# Side-chain swaps in a nanobody against a molybdate transport regulator

The surface covered by the binder was a largely helical face of the molybdate transport system regulatory protein from Alphaproteobacteria. It combined alanine, leucine, valine and phenylalanine side chains with glutamates on one helix and arginines on another. No affinity was measured in this work: every structure and outcome was a computed prediction.

Target sequence: MPTLSIRIKFGPKGHIGPGKVELLEQIAAFGSISAGARQMGMSYKRAWDLIEEMNALFGKPVLDTQKGGRKGGGAQLTQIGLAVVSRFRAVERAALAVAEPHMAGLQAEMNDSSG

Starting nanobody sequence: QVQLQESGGGLVQAGGSLRLSCTTSGFTSDDYLMSWFRQAPGEEREFVGAIFVFSGRTYYADSVKGRFTISRDNAKNTFYLQMNSLKTEDTAVYYCAALYLDLEEKKLSNYWGQGTQVTVSS

A model of the two together, with the target as the first chain:
Amino acid sequence: MPTLSIRIKFGPKGHIGPGKVELLEQIAAFGSISAGARQMGMSYKRAWDLIEEMNALFGKPVLDTQKGGRKGGGAQLTQIGLAVVSRFRAVERAALAVAEPHMAGLQAEMNDSSG
Amino acid sequence: QVQLQESGGGLVQAGGSLRLSCTTSGFTSDDYLMSWFRQAPGEEREFVGAIFVFSGRTYYADSVKGRFTISRDNAKNTFYLQMNSLKTEDTAVYYCAALYLDLEEKKLSNYWGQGTQVTVSS
Repeated sequence: MPTLSIRIKFGPKGHIGPGKVELLEQIAAFGSISAGARQMGMSYKRAWDLIEEMNALFGKPVLDTQKGGRKGGGAQLTQIGLAVVSRFRAVERAALAVAEPHMAGLQAEMNDSSG
Repeated sequence: QVQLQESGGGLVQAGGSLRLSCTTSGFTSDDYLMSWFRQAPGEEREFVGAIFVFSGRTYYADSVKGRFTISRDNAKNTFYLQMNSLKTEDTAVYYCAALYLDLEEKKLSNYWGQGTQVTVSS
């Protein structure tokens, strides 16, 4: 079954794609930037860079690291952070629903159909 | 009012299975993260697993991966934690929790259930 990958570009301001959104999901689920980065097999520095890109894009922090943060740097999604995750996945779901018959049509062109 | 209530805890033999329920009410959208946590006596609360409700994407702690599964009922008012191949170290009080964005209040809120005891005997 084919898959659909979506990236939303905001011109020179930046972009949001599945990698950044999954990073937010992993951090939210596991409760820290380092844990989320580890789950994705990326360095802490790379994870931090991606977070800062999102902060710059939206003009507000996507994570709250001041609440209960102790050693290990606890983190949870801010209002914007959760909205980014929810809205991006909503875009994916809506696009996939419209794209499915066309992706199936493309897949049919790849197969030698029998009669 | 948003409310969460766990049920389904009890005593089970090691190697057995148990299904916990988290009944939800008062949510007006699926824009939330629902998580399961557990806490053994004298221990800090430990993450078990989570589901991003709108997308259905799930995540699990390494200690339970492959043994525990989160799902939601068709009526969309109950989440399940299916726990298989239980070990004595799974003994704990299990909590469901939600991180919910209230769009009218523009406020992010955390809600917690009261907990349900799971005891795994050897």

Numbering runs sequentially along each chain, not by an antibody scheme, and residues belong to the binder unless assigned to the target. At the start, Phe52, Phe54, Ser55, Arg57 and Tyr59 of CDR2 spanned the two helices, with Arg57 forming salt bridges to target Glu22 and Glu25. Leu33 of CDR1, framework Phe47, and Leu101 and Leu108 of CDR3 completed the interface. This design was the first running best.

## Round 1: Phe52Arg and Asp102Ser

With Phe52Arg and Asp102Ser, the complex was predicted to be far less stable, and the starting design was retained. Phe52 had rested against target Glu25, Leu77 and Val85, whereas Asp102 in CDR3 had no consistent partner. The variant could not be placed reliably, perhaps because a charged arginine suited this partly nonpolar patch poorly.

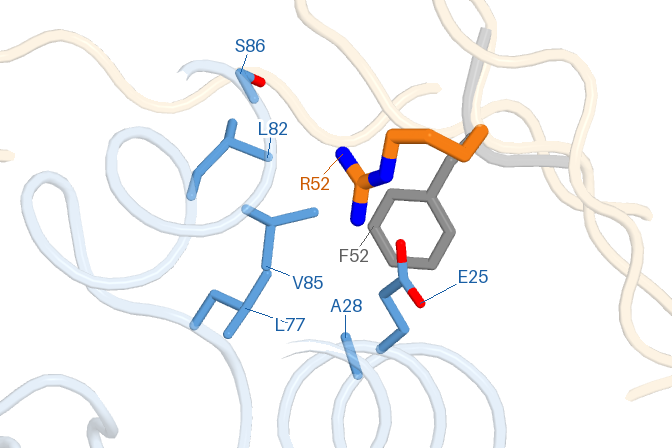
Phe52Arg overlaid on the earlier pose near target Glu25, Leu77 and Val85, with the old side chain gray, the new one orange and target residues blue. Only one of the repeated predictions is pictured each time, with dashes for its possible hydrogen bonds; the text goes by what most predictions agree on, which may be fewer bonds.

## Round 2: Leu33Ile and Ser55Gly

Bearing Leu33Ile and Ser55Gly, the binder was predicted to bind far less strongly, and neither swap was kept. Residue 33 exchanged target Ala28 for target Leu82, while glycine only grazed target Arg89, against which serine had packed. Added loop flexibility may have outweighed the new contacts made by Phe52 and Phe54.

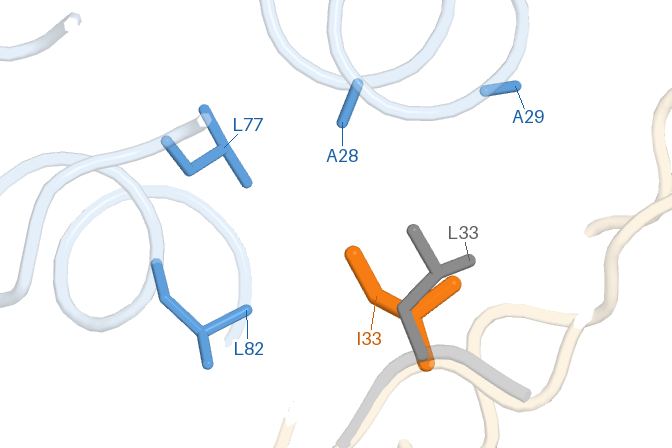
Leu33Ile beside target Ala28 and Leu82.

## Round 3: Ser55Asp and Tyr100Gln

For Ser55Asp and Tyr100Gln, the direction of predicted binding was steeply downward, and both were dropped. Ser55 had touched target Arg89, while Tyr100 in CDR3 had no lasting contact. Aspartate might have paired with that arginine, but target Glu25 also lay nearby and could have repelled it. No dependable model emerged to settle the matter.

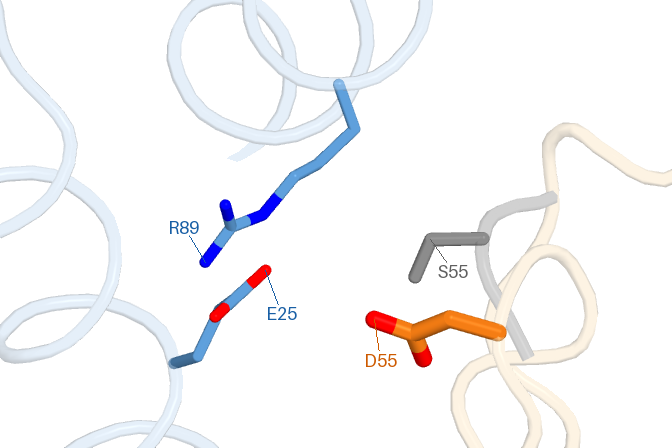
Ser55Asp superimposed on the earlier pose, with target Glu25 and Arg89.

## Round 4: Asp31Asn and Lys106Tyr

Once the binder acquired Asp31Asn and Lys106Tyr, the modelled complex was more stable, and the variant became the running best. Lys106 in CDR3 had only brushed target Gln79, but tyrosine packed against it and formed a backbone hydrogen bond with it. Leu101 also reached target Ala83. Residue 31 in CDR1 lost its charge while remaining at the fringe of target Leu82 and Ser86. Either swap could have supplied the gain.

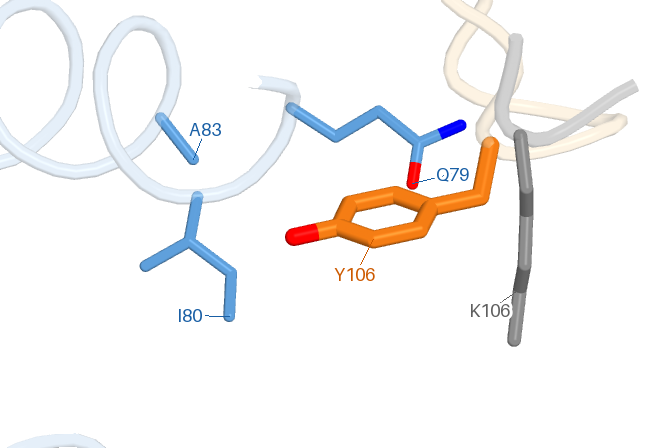
Lys106Tyr beside target Gln79, Ile80 and Ala83.

## Round 5: Phe54Ile and Lys107Ile

Carrying Phe54Ile and Lys107Ile, the binder was expected to bind more strongly, and both swaps entered the running best. Phe54 had lain against target Ala90 and Arg93, whereas the smaller isoleucine met target Ser86. The backbone hydrogen bond to target Arg93 survived, so it did not require the ring. In CDR3, residue 107 lost a faint contact with target Gln79, although removing its charge may also have mattered.

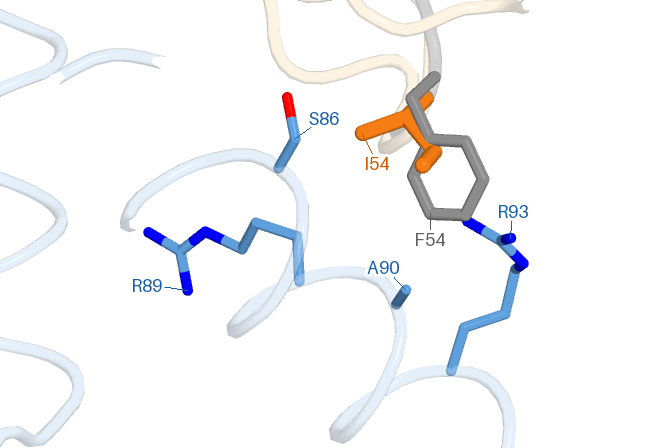
Phe54Ile among target Ser86, Arg89, Ala90 and Arg93.

## Round 6: Tyr100Asp and Leu108Thr

Tyr100Asp and Leu108Thr sent predicted binding sharply downward and were discarded. Residue 100 stayed marginal to target Leu82, and Thr108 kept leucine's contacts with target Thr78 and Gln79 while adding target Leu77. Amid rearrangements elsewhere, Phe52 lost target Val85 and Tyr59 lost target Ala29, suggesting a cost in CDR2 packing.

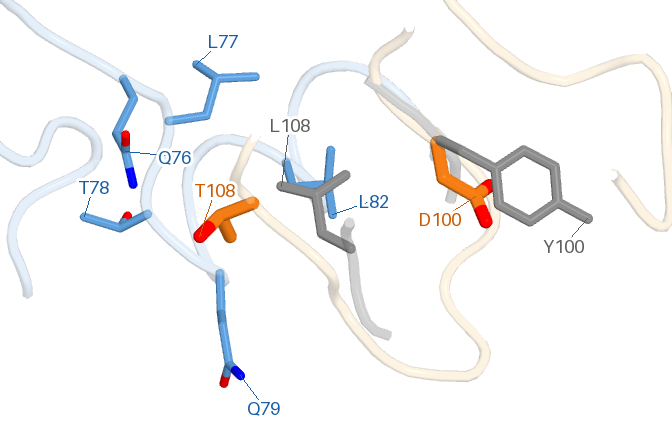
Leu108Thr and Tyr100Asp near target Thr78, Gln79 and Leu82, with the old binder laid onto the new pose.

## Round 7: Phe52Tyr and Leu101His

With Phe52Tyr and Leu101His, the computed complex was much less stable, and the running best stood. Phe52 had contacted target Glu25, Leu77 and Val85, and Leu101 had contacted target Gln79, Leu82 and Ala83. Both swaps brought polar groups to largely nonpolar contacts, a plausible penalty, though the variant's placement was too uncertain to confirm it.

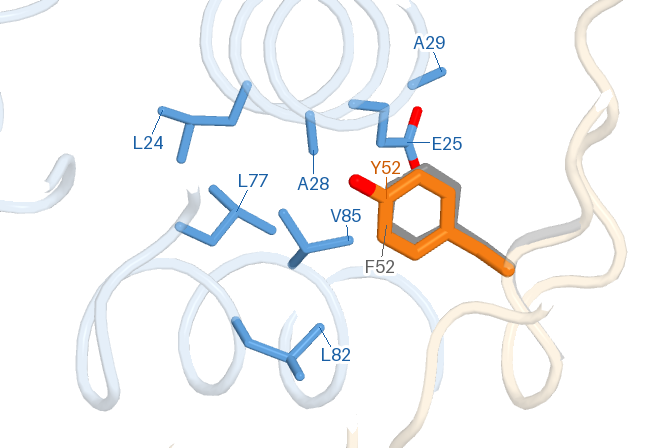
Phe52Tyr overlaid on the earlier pose, with target Glu25, Leu77 and Val85.

## Round 8: Tyr106Thr and Leu108Gln

Bearing Tyr106Thr and Leu108Gln, the binder was predicted to hold the target far more weakly and was set aside. The short threonine scarcely reached target Gln79. Gln108 replaced leucine's packing against target Thr78 and Gln79 with a hydrogen bond to the backbone of target Leu77, and Tyr59 and Leu99 also shed contacts. The new bond apparently did not repay the lost packing.

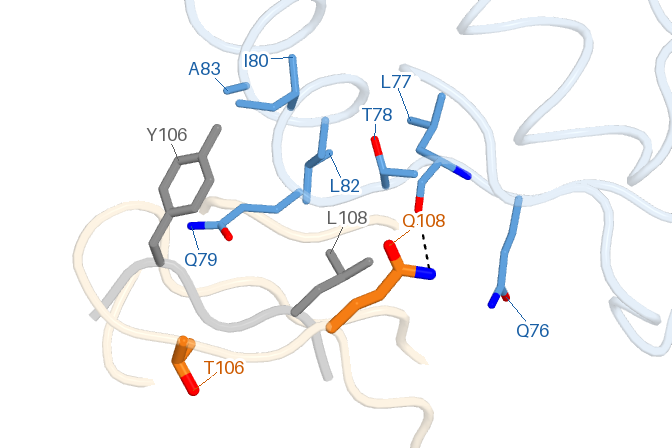
Leu108Gln and Tyr106Thr beside target Leu77, Thr78 and Gln79.

## Round 9: Leu33Tyr and Tyr106Lys

For Leu33Tyr and Tyr106Lys, predicted binding moved upward, giving a new running best. Tyr33 kept leucine's contact with target Ala28 and extended to target Leu82, so its ring probably helped bridge the helices. The restored Lys106 now packed against target Gln79, as tyrosine had. Ile54 gained target Arg89 and Ala90, and Leu99 gained target Leu82, although Glu44 lost a salt bridge to target Lys71 and Tyr59 left target Phe30.

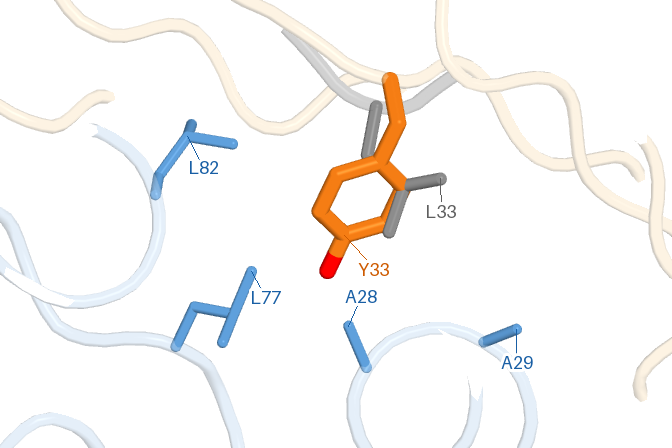
Leu33Tyr beside target Ala28, Leu77 and Leu82.

## Round 10: Ser55Glu and Asn110Ser

After Ser55Glu and Asn110Ser, the complex was expected to be far less stable, and neither was retained. The binder shifted, and residue 55 left target Arg89 to lie near target Glu22 and Glu92, where like charges presumably repelled. Residue 110 in CDR3 traded a glancing contact with target Gln76 for one with target Ala29, while Leu99 and Leu108 lost packing.

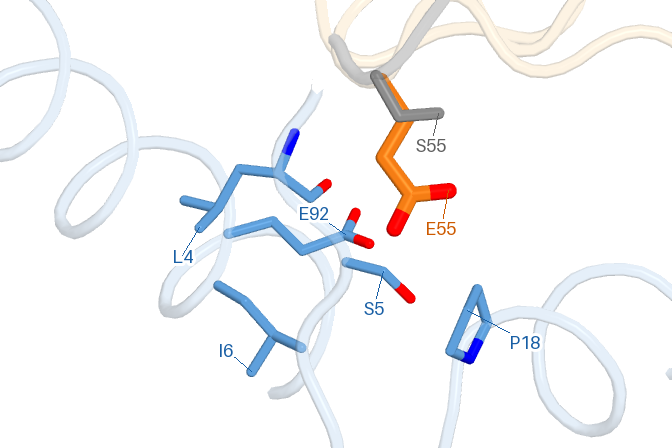
Ser55Glu near target Pro18 and Glu92, with the old binder laid onto the new pose.

## Round 11: Asn31Pro and Tyr33Asn

Carrying Asn31Pro and Tyr33Asn, the binder had much weaker predicted affinity and was not taken forward. Asn31 had by now settled against target Ser86, and Tyr33 spanned target Ala28 and Leu82. The variant found no convincing orientation. Proline may have distorted CDR1, and a small polar asparagine was unlikely to replace the ring.

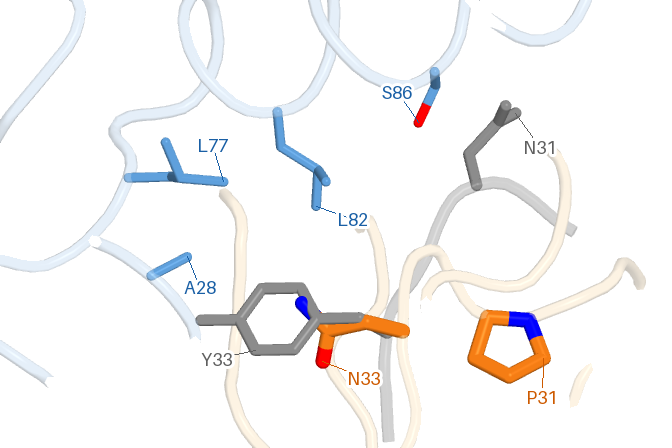
Tyr33Asn and Asn31Pro superimposed on the earlier pose, with target Ala28, Leu82 and Ser86.

## Round 12: Tyr33Thr and Ser55Glu

With Tyr33Thr and Ser55Glu, computed binding fell steeply, leaving the running best unchanged. The new contacts could not be established. Threonine was probably too short to span target Ala28 and Leu82 as tyrosine had, and an acid again replaced the serine that had rested on target Arg89.

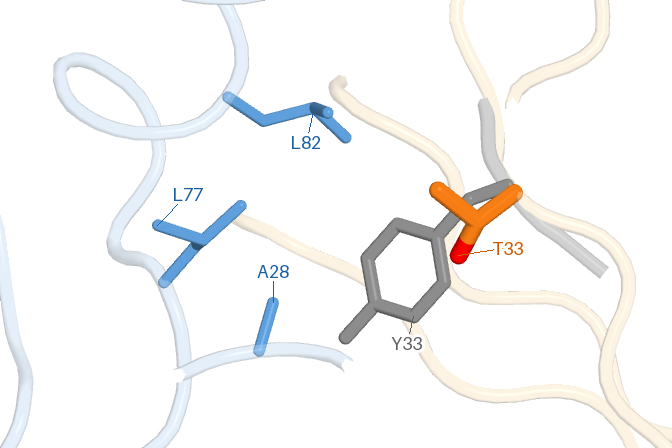
Tyr33Thr overlaid on the earlier pose, with target Ala28, Leu77 and Leu82.

## Round 13: Asn31Asp and Asn110Phe

On acquiring Asn31Asp and Asn110Phe, the binder was predicted to form a far less stable complex, and both swaps were dropped. Asn31 had packed against target Ser86, while Asn110 had only skimmed target Gln76. No reliable arrangement emerged, and these modest contacts did not explain so large a loss, particularly as the starting design had accommodated Asp31.

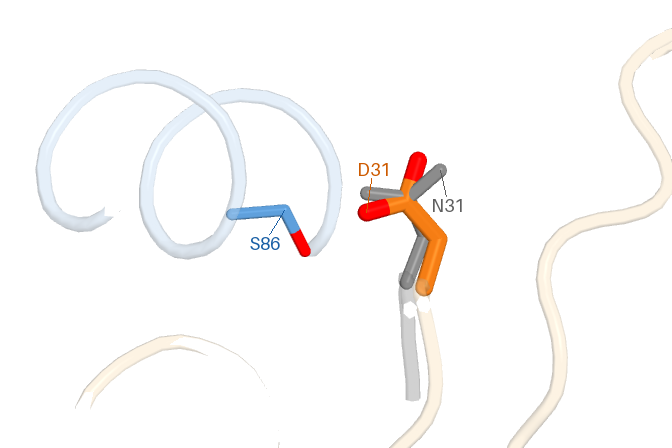
Asn31Asp superimposed on the earlier pose beside target Ser86.

## Round 14: Asn31Tyr and Leu108Ile

Bearing Asn31Tyr and Leu108Ile, the binder was predicted to bind with about the same strength, so the running best stayed. Tyr31 kept target Ser86 and added target Arg87, which Leu103 in CDR3 relinquished. Ile108 held target Thr78 and Gln79 but lost target Leu82. Both swaps may have been tolerated, or their effects may have cancelled.

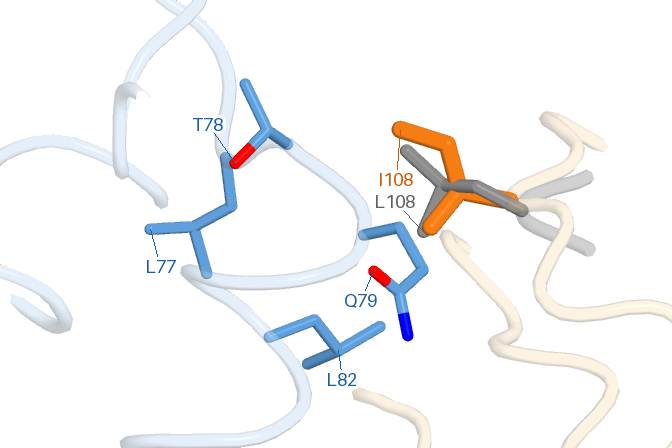
Leu108Ile beside target Thr78, Gln79 and Leu82.

## Round 15: Ser55Asp and Arg57Glu

For Ser55Asp and Arg57Glu, the direction of modelled binding was strongly downward, and the pair was rejected. Both original residues had packed against target Arg89, Arg57 despite their shared positive charge. Acids might seem better partners, but the variant could not be positioned with confidence. Repulsion from nearby target Glu22 and Glu25 was a plausible cause.

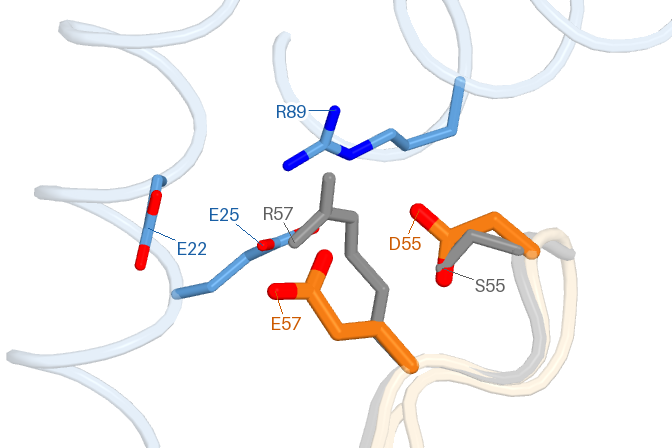
Arg57Glu and Ser55Asp overlaid on the earlier pose, with target Glu22, Glu25 and Arg89.

## Round 16: Arg57Ser and Leu108Met

With Arg57Ser and Leu108Met, the predicted complex was less stable, and neither swap was kept. Methionine preserved leucine's contacts with target Thr78, Gln79 and Leu82, whereas Ser57 lost target Arg89 and hardly reached target Glu25. Leu99 and Lys106 also lost contacts. Reduced packing may have outweighed the gains, which included a salt bridge between Asp30 and target Arg93.

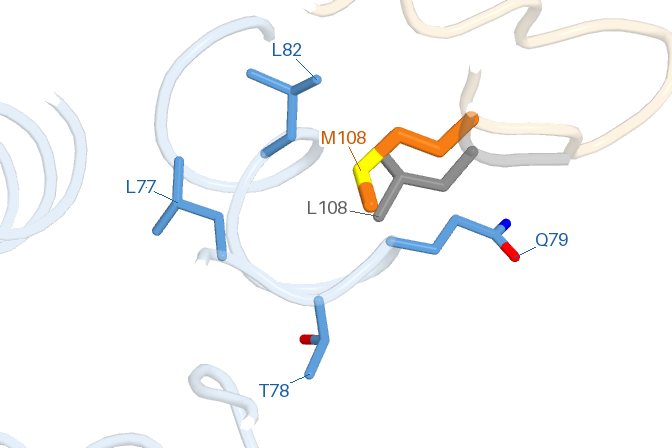
Leu108Met beside target Thr78, Gln79 and Leu82.

## Round 17: Phe52Asn and Leu99His

Carrying Phe52Asn and Leu99His, the binder was computed to bind far less strongly and was discarded. Phe52 had covered target Glu25 and Val85, and Leu99 in CDR3 had covered target Gln76 and Leu82. The polar replacements yielded no trustworthy structure, possibly because two loops lost hydrophobic surface at once.

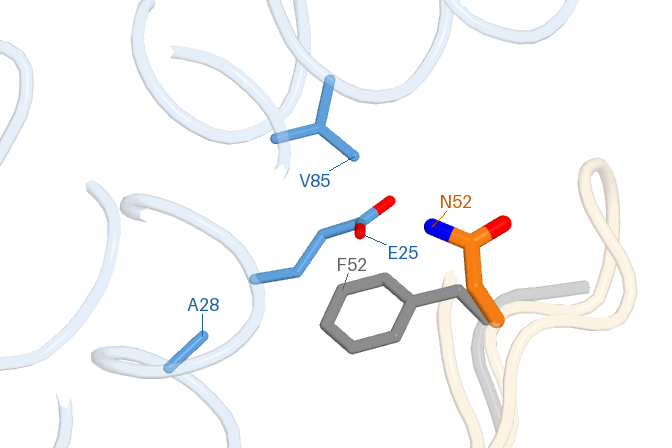
Phe52Asn superimposed on the earlier pose, with target Glu25, Ala28 and Val85.

## Round 18: Ala50Phe and Val53Tyr

Ala50Phe and Val53Tyr, both in CDR2, drove predicted binding far downward and were not adopted. Ala50 had scarcely met target Ala29, whereas phenylalanine packed against target Ala28 and Ala29. Residue 53 had no steady partner in either form. Asn31 and Phe52 took over target Leu82 from Leu99 and Leu101, hinting that the added bulk disturbed the seating of CDR3.

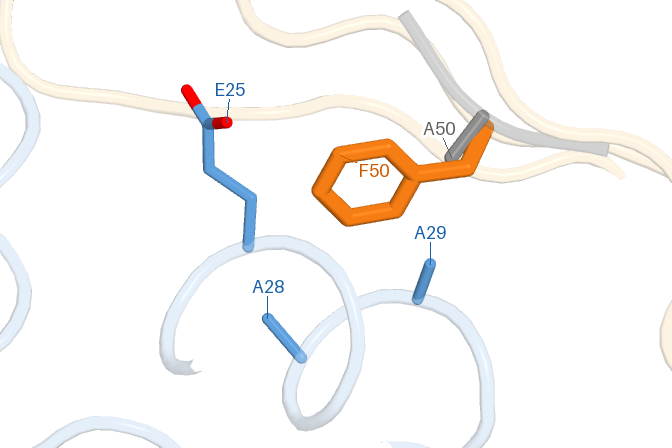
Ala50Phe beside target Glu25, Ala28 and Ala29.

## Round 19: Phe52Arg and Arg57Asn

With Phe52Arg and Arg57Asn, the complex was expected to be much less stable, and the running best remained. The swaps removed the ring lying on target Glu25 and Val85 and the long side chain lying on target Arg89. No binding mode was well supported, and the loss of either packing partner could have contributed.

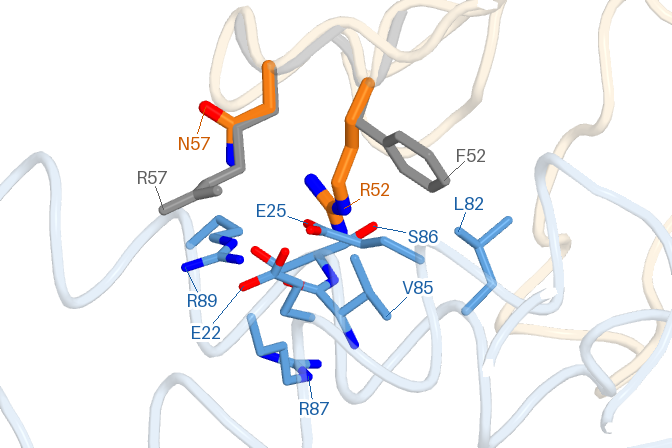
Phe52Arg and Arg57Asn overlaid on the earlier pose, with target Glu22, Glu25, Val85 and Arg89.

## Asp31Asn, Leu33Tyr, Phe54Ile and Lys107Ile together

The best design overall came from round 9 and differed from the start by these four swaps, residue 106 having returned to lysine. Its predicted binding was far better than that of the starting design, and its interface was modelled with confidence.

Final nanobody sequence: QVQLQESGGGLVQAGGSLRLSCTTSGFTSDNYYMSWFRQAPGEEREFVGAIFVISGRTYYADSVKGRFTISRDNAKNTFYLQMNSLKTEDTAVYYCAALYLDLEEKILSNYWGQGTQVTVSS

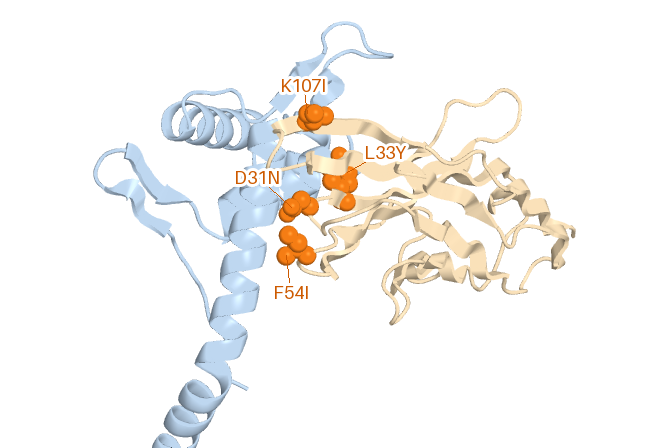
The whole final complex, with the target pale blue, the binder pale orange and the side chains that differ from the start as orange spheres.

Because swaps always came in pairs, the preferences at single positions remained inferences. The predictions favored aromatic packing across the two helices: Tyr33 on target Ala28 and Leu82, and Phe52 on target Glu25 and Val85, supported by the unvaried Phe47 and by Tyr59 with its hydrogen bond to target Glu25. Around target Arg89 they favored an aliphatic Ile54, a small neutral Ser55 and a long Arg57. In CDR3, leucines 99, 101, 103 and 108 provided nonpolar cover between target Gln76 and Arg87. There was some latitude, with asparagine or tyrosine at 31, lysine or tyrosine at 106, and leucine or isoleucine at 108.

The predictions disfavored designs with a more polar residue at 52, an acid at 55 or 57, glycine at 55, a small polar residue at 33, polar replacements for leucines 99, 101 or 108, or added bulk at 50 and 53. Overall, they favored continuous aromatic and aliphatic packing over acids placed near the target's arginines, whose neighbouring glutamates probably offset the attraction.